# Fitting a minibinder to an Enterococcus faecium UTRA domain

The surface this binder covers on the UTRA domain-containing protein of Enterococcus faecium is built mostly from strands, with hydrophobic and aromatic side chains bordered by polar ones.

Target sequence: LTPTSIVLERKIIPATEGMAKKLDIAQGDDVLYIQRKRMADNIPIMLENNYFSYERYSFLMEEELTDSLYEVLKVQGTLAINPGETALEIVTADDQIAKIMEVAVGTPFFFMDTLINDQNNIPIHVGNQYYLGEVYRFYL

Starting minibinder, 84 residues: SKREKIMKIAKALLAIVSAVDNGMLPGFDTDSFHKIMRENGGSVNENGEITITKESLRKVLEELKEKYPDSGQVEYSLSLLDEI

Predicted complex (target, then binder):
Amino acid sequence: LTPTSIVLERKIIPATEGMAKKLDIAQGDDVLYIQRKRMADNIPIMLENNYFSYERYSFLMEEELTDSLYEVLKVQGTLAINPGETALEIVTADDQIAKIMEVAVGTPFFFMDTLINDQNNIPIHVGNQYYLGEVYRFYL
Amino acid sequence: SKREKIMKIAKALLAIVSAVDNGMLPGFDTDSFHKIMRENGGSVNENGEITITKESLRKVLEELKEKYPDSGQVEYSLSLLDEI
């Protein structure tokens, strides 16, 4: 069973104040927004939203992002080895998430906020991931 | 509390799942991750459903630390388990 990614959105948006601080760019600077849905055997299992400095990562516009994004980054000399602070919440699907992930409104997800820095601790991207909650069982 | 411990285990697991999904561990893919999970007492069924204990996750992360000693993602996940 080999998961694949489907690119749902790839567009340029202006940096919000929060994005700018996290990406170390100016508010209003171009941000490359990439949304991907990960499929396991035609079942959506994860939705990710990633926000990159467009100035540094514009080459991602020309890439087919159905495989590992970070292999593309590695070829261009960027190593995603330094995580920033990670936040985890439990959220429930609204109408939009429910439609994208093919689940009922109210379905629980793990929602994870991330910041990933390169080998020089310069930000690569901020983002979030929605992981279908029923896929995970934890025991102490 | 038990809930707080479960959420830290979840955070540690999902941080590594995110790293694997994003290719941050070179040469280590989802199939490799599922294999190392099974070898260390976790399980992954045909629908991709994961079951894991704190002890099993720690063993997985320790093996990943040996393979990827410079990975901040592996270190971060281990640090979360150390808080339990």
């Amino acid at each position: 069973l080999t998961p694949t990614s489907i690119v749902l959105e790839r567009k340029i948006i202006p940096a919000t104040e929060g994005m700018a601080k996290k990406l170390d760019i100016a508010q209003g600077d171009d941000v490359l927004y990439i949304q991907r849905k990960r499929m396991a055997d035609n079942i959506p299992i994860m939705l990710e939203n990633n926000y990159f400095s467009y100035e540094r990562y514009s080459f991602l516009m020309e890439e087919e992002l159905t495989d590992s994004l970070y292999e593309v980054l590695k070829v261009q000399g960027t190593l995603a080895i330094n995580p920033g602070e990670t936040a985890l919440e439990i959220v429930t699907a609204d109408d939009q998430i429910a439609k994208i992930m093919e689940v009922a409104v109210g379905t629980p997800f793990f929602f994870m906020d991330t910041l990933i820095n390169d080998q020089n601790n310069i930000p690569i991207h901020v983002g979030n991931q929605y992981y279908l909650g029923e896929v995970y069982r934890f025991y102490l | 509390s038990k809930r707080e411990k479960i959420m830290k285990i979840a955070k540690a697991l999902l941080a590594i799942v995110s790293a694997v999904d994003n290719g941050m561990l070179p040469g280590f893919d989802t199939d490799s991750f599922h294999k190392i999970m099974r070898e260390n007492g976790g399980s992954v069924n045909e629908n991709g459903e994961i079951t894991i204990t704190k002890e099993s996750l720690r063993k997985v992360l320790e093996e990943l630390k040996e393979k990827y000693p410079d990975s901040g993602q592996v270190e971060y996940s281990l640090s979360l388990l150390d808080e339990i």

The binder's first helix lies across target L88, F110, M112, Y131, Y136 and F138. Its second strand pairs with the target backbone from V135 to Y139, and its fourth helix meets the target between A80 and T86. All structures and binding outcomes here are computational estimates, not measurements. Each candidate makes one replacement in the running best, initially the starting design.

## D31N

Problem: Binder D31, in the second helix, only grazes target L1 and T2. What does a neutral asparagine do here?

Solution: D31N is predicted to weaken binding. The candidate cannot be placed reliably on the target, and the aspartate's sparse contacts do not explain the loss.

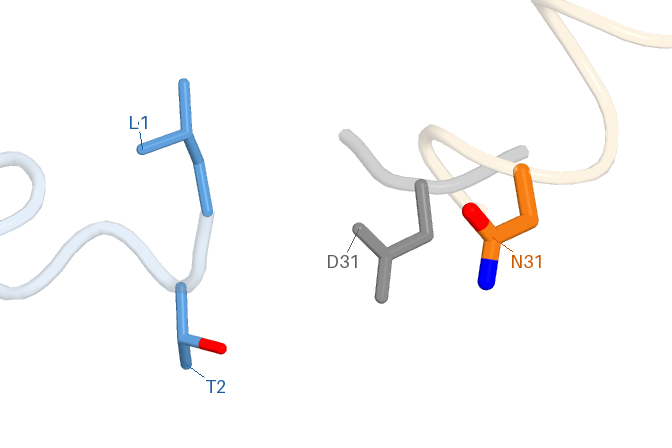
D31N beside target L1 and T2, with the old side chain gray, the new one orange and target residues blue. Only one of the repeated predictions is pictured each time, with dashes for its possible hydrogen bonds; the description keeps to bonds found in a majority of the models.

## D21Q

Problem: Binder D21 sits late in the first helix. How does glutamine compare?

Solution: Predicted binding is weaker with D21Q. Aspartate forms a salt bridge with target R38, which a neutral amide cannot reproduce. That may account for the loss, although the candidate's binding geometry is uncertain.

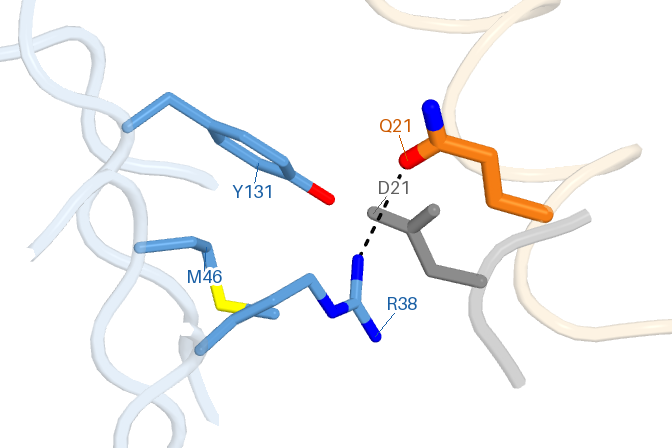
D21Q with target R38, M46 and Y131.

## K11H

Problem: Binder K11, in the first helix, touches target T86 and L88. What happens with histidine?

Solution: K11H comes out ahead in the prediction and becomes the running best. Lysine hydrogen-bonds to the backbone of target T86, whereas histidine bonds to its side chain and rests against T86, A87 and L88. The compact polar ring may suit this border of the hydrophobic patch. Elsewhere, binder S18 and Y76 gain hydrogen bonds to target Q129 and T86, respectively, while binder D21 loses its salt bridge.

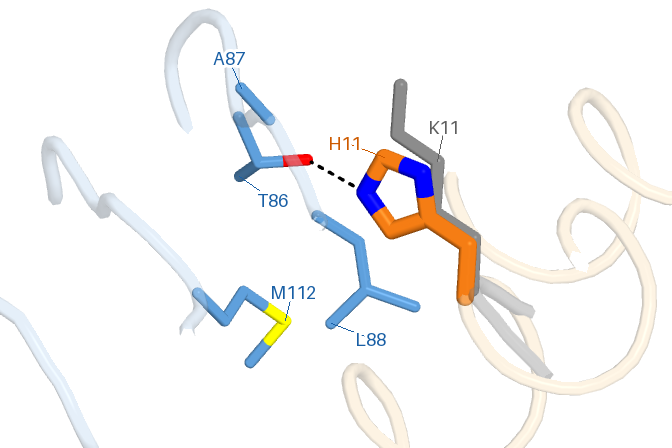
K11H with target T86, A87, L88 and M112.

## L14A

Problem: Binder L14 faces the target from the first helix. What follows from changing it to alanine?

Solution: L14A is predicted to weaken binding greatly. Leucine reaches target L88, F110, M112, Y131 and Y136, while the alanine candidate has no dependable placement. A lone methyl group probably leaves this hydrophobic patch poorly covered.

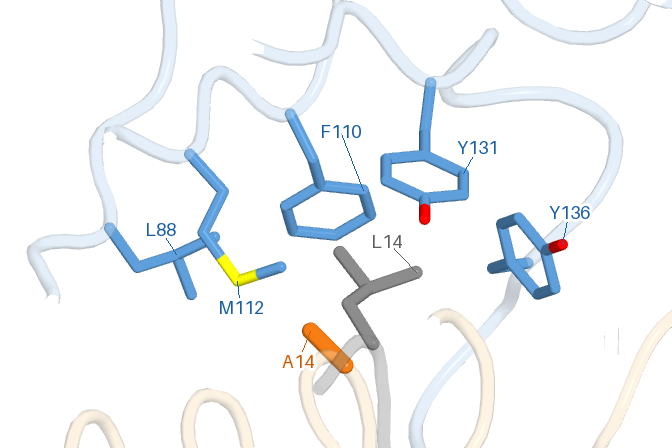
L14A with target L88, F110, M112, Y131 and Y136.

## K54Y

Problem: Binder K54, in the third helix, meets the end of the target chain. How does tyrosine fare?

Solution: K54Y leaves predicted binding about the same and is not kept. Both residues make a backbone hydrogen bond with target Y139, which may explain the tolerance. Tyrosine adds contact with target L140, without a clear net benefit.

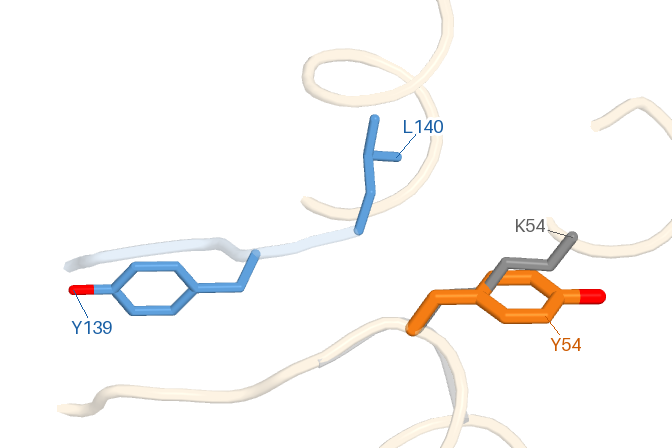
K54Y with target Y139 and L140.

## D31P

Problem: What does proline do in place of binder D31 in the second helix?

Solution: D31P comes out about level in the prediction, so aspartate stays. A glancing contact with target L1 gives way to one with T2. Proline also removes the negative charge, so charge alone is an unlikely explanation for the earlier D31N result.

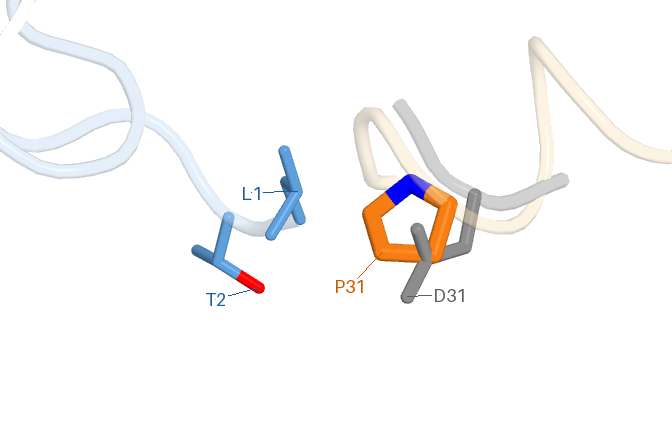
D31P with target L1 and T2.

## D70R

Problem: Binder D70 lies in a loop. What is the effect of reversing its charge with arginine?

Solution: Predicted binding is essentially unchanged, and D70R is not carried forward. Either side chain merely brushes target I81, suggesting that this position contributes little to the interface.

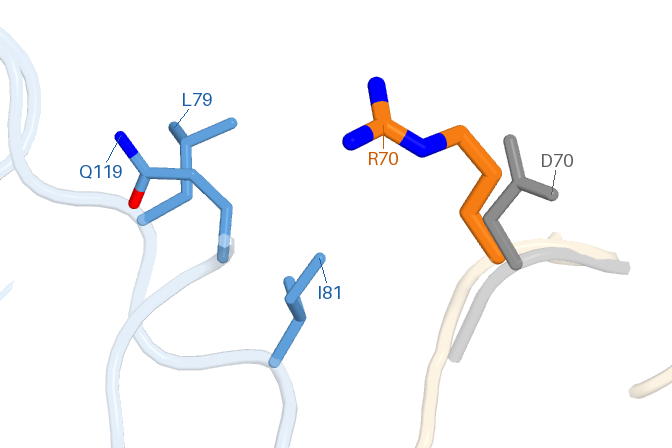
D70R with target L79, I81 and Q119.

## L14F

Problem: How does phenylalanine compare with binder L14 in the first helix?

Solution: L14F is predicted to strengthen binding and joins K11H in the running best. The ring keeps leucine's contacts with target L88, F110, M112, Y131 and Y136 and also reaches F138. Together with the alanine result, this suggests that a larger nonpolar side chain fills the patch more completely.

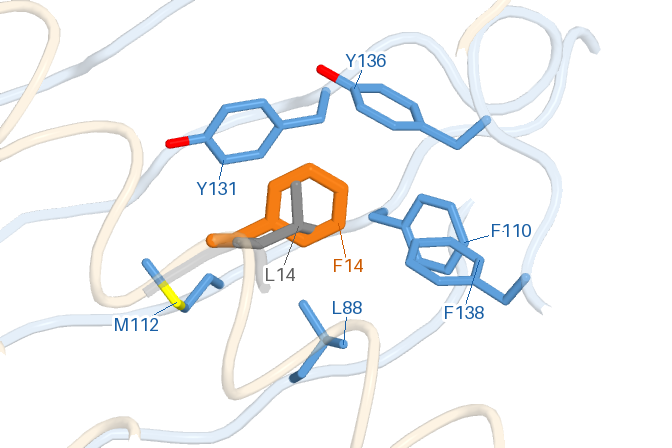
L14F with target L88, F110, M112, Y131, Y136 and F138.

## I52K

Problem: Binder I52 belongs to the second strand. What happens when it becomes lysine?

Solution: I52K falls far behind in the prediction. Isoleucine lies against target F138 and makes backbone hydrogen bonds with R137 and Y139. Lysine loses these interactions and only skims Y139. Its charge is probably hard to bury beside the aromatic ring, which could unsettle the strand pairing.

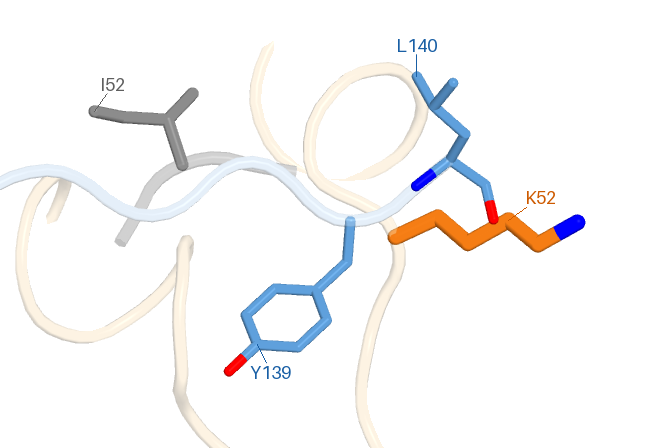
I52K with target Y139 and L140, the old binder overlaid on the new pose.

## A10V

Problem: Binder A10, in the first helix, touches target F110 and F138. What does valine do here?

Solution: Predicted binding is much weaker with A10V. Valine keeps both contacts and adds target L88, but binder K2 and K5 lose target L140, and binder I6 loses target F138. The branched side chain may wedge the start of the helix away, and valine also favors helices less than alanine does.

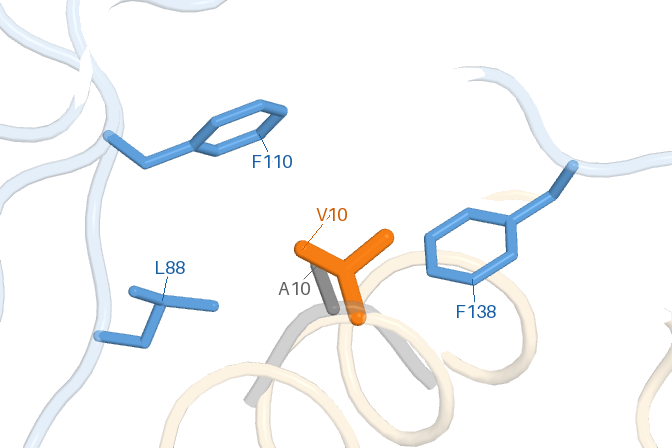
A10V with target L88, F110 and F138.

## F14N

Problem: Binder position 14 now holds phenylalanine. How does asparagine fare there?

Solution: F14N is predicted to weaken binding sharply. The ring spans the target's hydrophobic patch from L88 to F138, whereas no reliable arrangement emerges with asparagine. A small polar amide probably covers too little surface and is costly to remove from water.

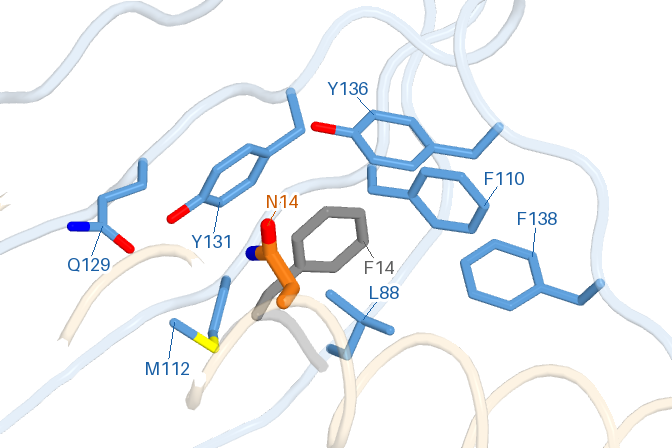
F14N overlaid on the earlier design's pose, with target L88, F110, M112, Q129, Y131, Y136 and F138.

## M7D

Problem: Binder M7 sits early in the first helix. What changes with aspartate?

Solution: M7D comes out behind in the prediction. Methionine rests on target L88, I90 and F110, but aspartate makes no lasting contact. A short, charged side chain seems ill suited to these nonpolar neighbors. Binder D21 regains its salt bridge with target R38, evidently without making up the difference.

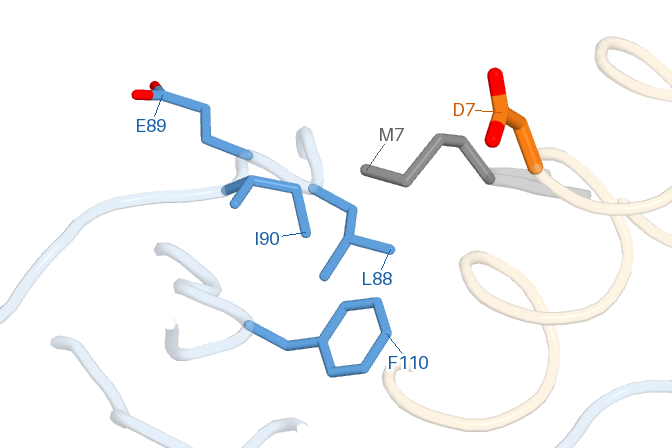
M7D with target L88, E89, I90 and F110.

## I52T

Problem: What does threonine do in place of binder I52 in the second strand?

Solution: I52T is predicted to weaken binding. The backbone hydrogen bonds to target R137 and Y139 persist, as does contact with F138, although binder I6 loses that ring. Threonine's branched shape may preserve the strand better than lysine does, while offering less nonpolar surface than isoleucine.

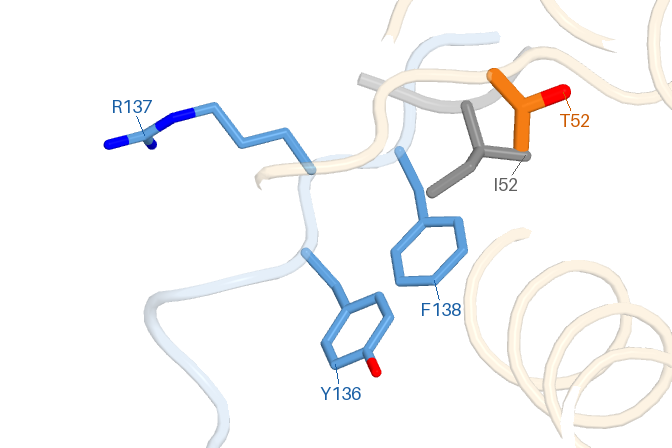
I52T with target Y136, R137 and F138.

## L13E

Problem: Binder L13, in the first helix, lies against target Y136 and F138. How does glutamate compare?

Solution: Predicted binding is far weaker with L13E. The candidate's position on the target is uncertain, so its contacts cannot be described. A likely cause is the cost of putting a carboxylate against the aromatic rings that leucine covers.

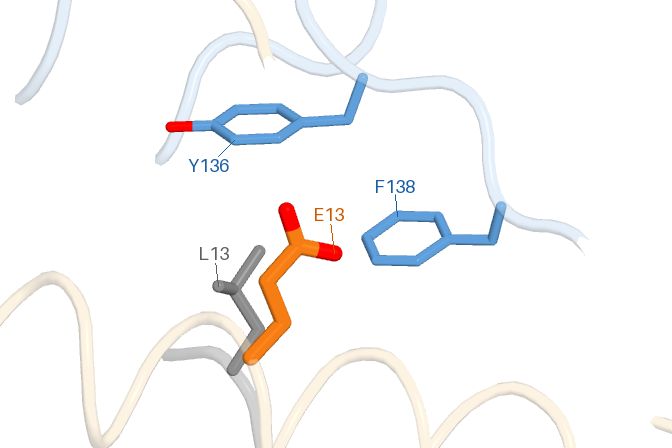
L13E overlaid on the earlier design's pose, with target Y136 and F138.

## L13F

Problem: How does phenylalanine compare with binder L13 at the same site?

Solution: L13F comes out far ahead in the prediction and enters the running best. Phenylalanine touches the same target residues, Y136 and F138, and its broad ring may fit them more closely. Polar contacts shift too: binder D21 gains a backbone hydrogen bond with target R36 and a salt bridge with R38, while binder N22 trades target R36 for E48. These shifts may share in the gain.

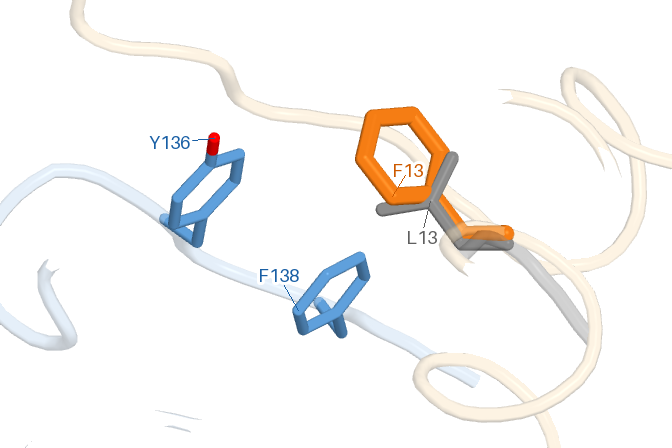
L13F with target Y136 and F138.

## M7S

Problem: What follows when binder M7, in the first helix, becomes serine?

Solution: M7S is predicted to weaken binding greatly. Methionine's contacts with target L88, I90 and F110 shrink to a faint touch on L88, and binder H11 loses a hydrogen bond to the backbone of target T86. Since serine is uncharged, lost hydrophobic reach is a plausible explanation for both M7S and M7D.

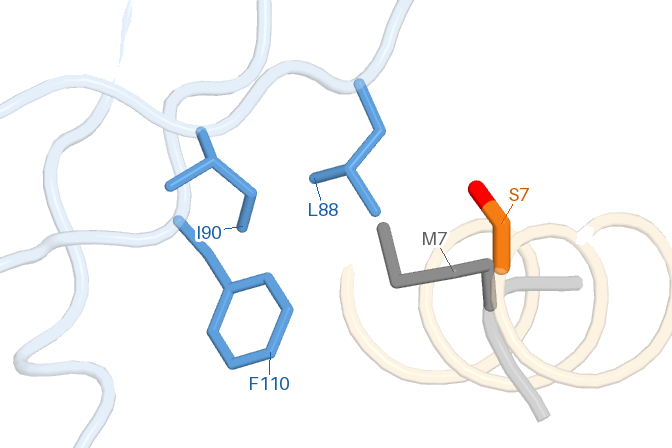
M7S with target L88, I90 and F110.

## T51Q

Problem: Binder T51, in the second strand, touches target R137 and Y139. What is the effect of glutamine?

Solution: T51Q makes little difference to predicted binding and is not kept. Glutamine retains both contacts and adds a hydrogen bond to target Y139. That bond may simply replace one with water, yielding little overall.

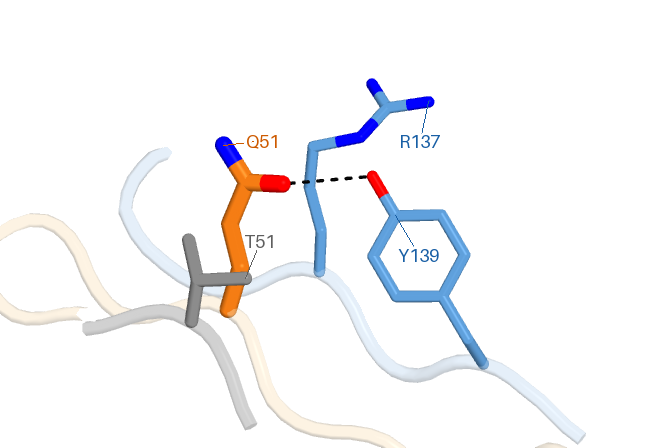
T51Q with target R137 and Y139.

## I52T with L13F in place

Problem: The running best now carries F13. How does threonine fare at binder position 52 in this setting?

Solution: Predicted binding is again weaker with I52T. Strand pairing and contact with target F138 remain, while binder D21 loses its bonds to target R36 and R38 amid other polar rearrangements. The repeated outcome suggests a preference for a fully nonpolar side chain here.

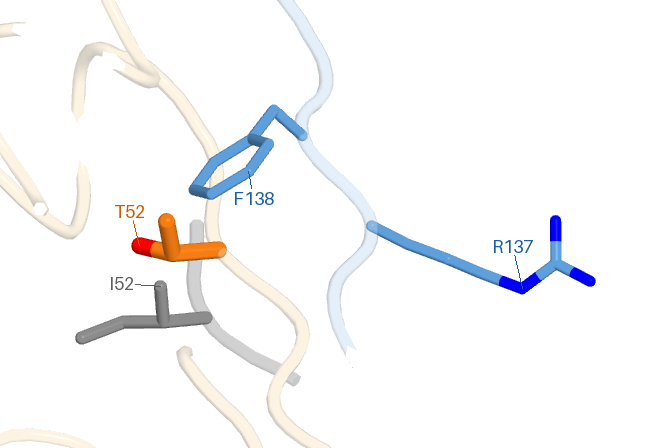
I52T with target R137 and F138.

## The design with K11H/L13F/L14F

The overall best carries K11H/L13F/L14F. Its interface is modelled with confidence, and its predicted binding is much stronger than that of the starting design.

Final sequence: SKREKIMKIAHAFFAIVSAVDNGMLPGFDTDSFHKIMRENGGSVNENGEITITKESLRKVLEELKEKYPDSGQVEYSLSLLDEI

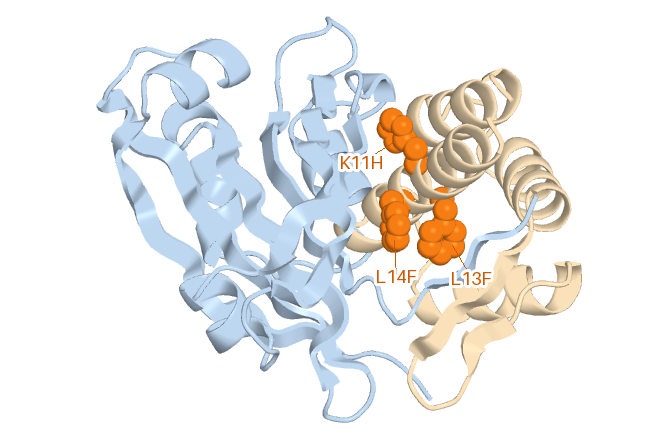
The whole final complex, with the target pale blue, the binder pale orange and the K11H/L13F/L14F side chains as orange spheres.

The predictions favor a helix that covers the target's hydrophobic patch with side chains of the appropriate size. Binder positions 13 and 14 do best with phenylalanine, both meeting target Y136 and F138. Position 7 favors a long nonpolar chain reaching target L88, I90 and F110, whereas position 10 favors alanine over valine. At the patch's border, binder H11 combines ring contact with hydrogen bonding to target T86.

They also favor backbone pairing along target V135 to Y139, supported by nonpolar binder I52. Aspartate is preferred to glutamine at binder position 21, near target R38, although its salt bridge comes and goes. The replacements tried at binder positions 31, 51, 54 and 70 bring no predicted gain. The main things to avoid, according to the predictions, are small or polar side chains at binder positions 7 and 14, charge at 13, polarity or charge at 52, and branched bulk at 10.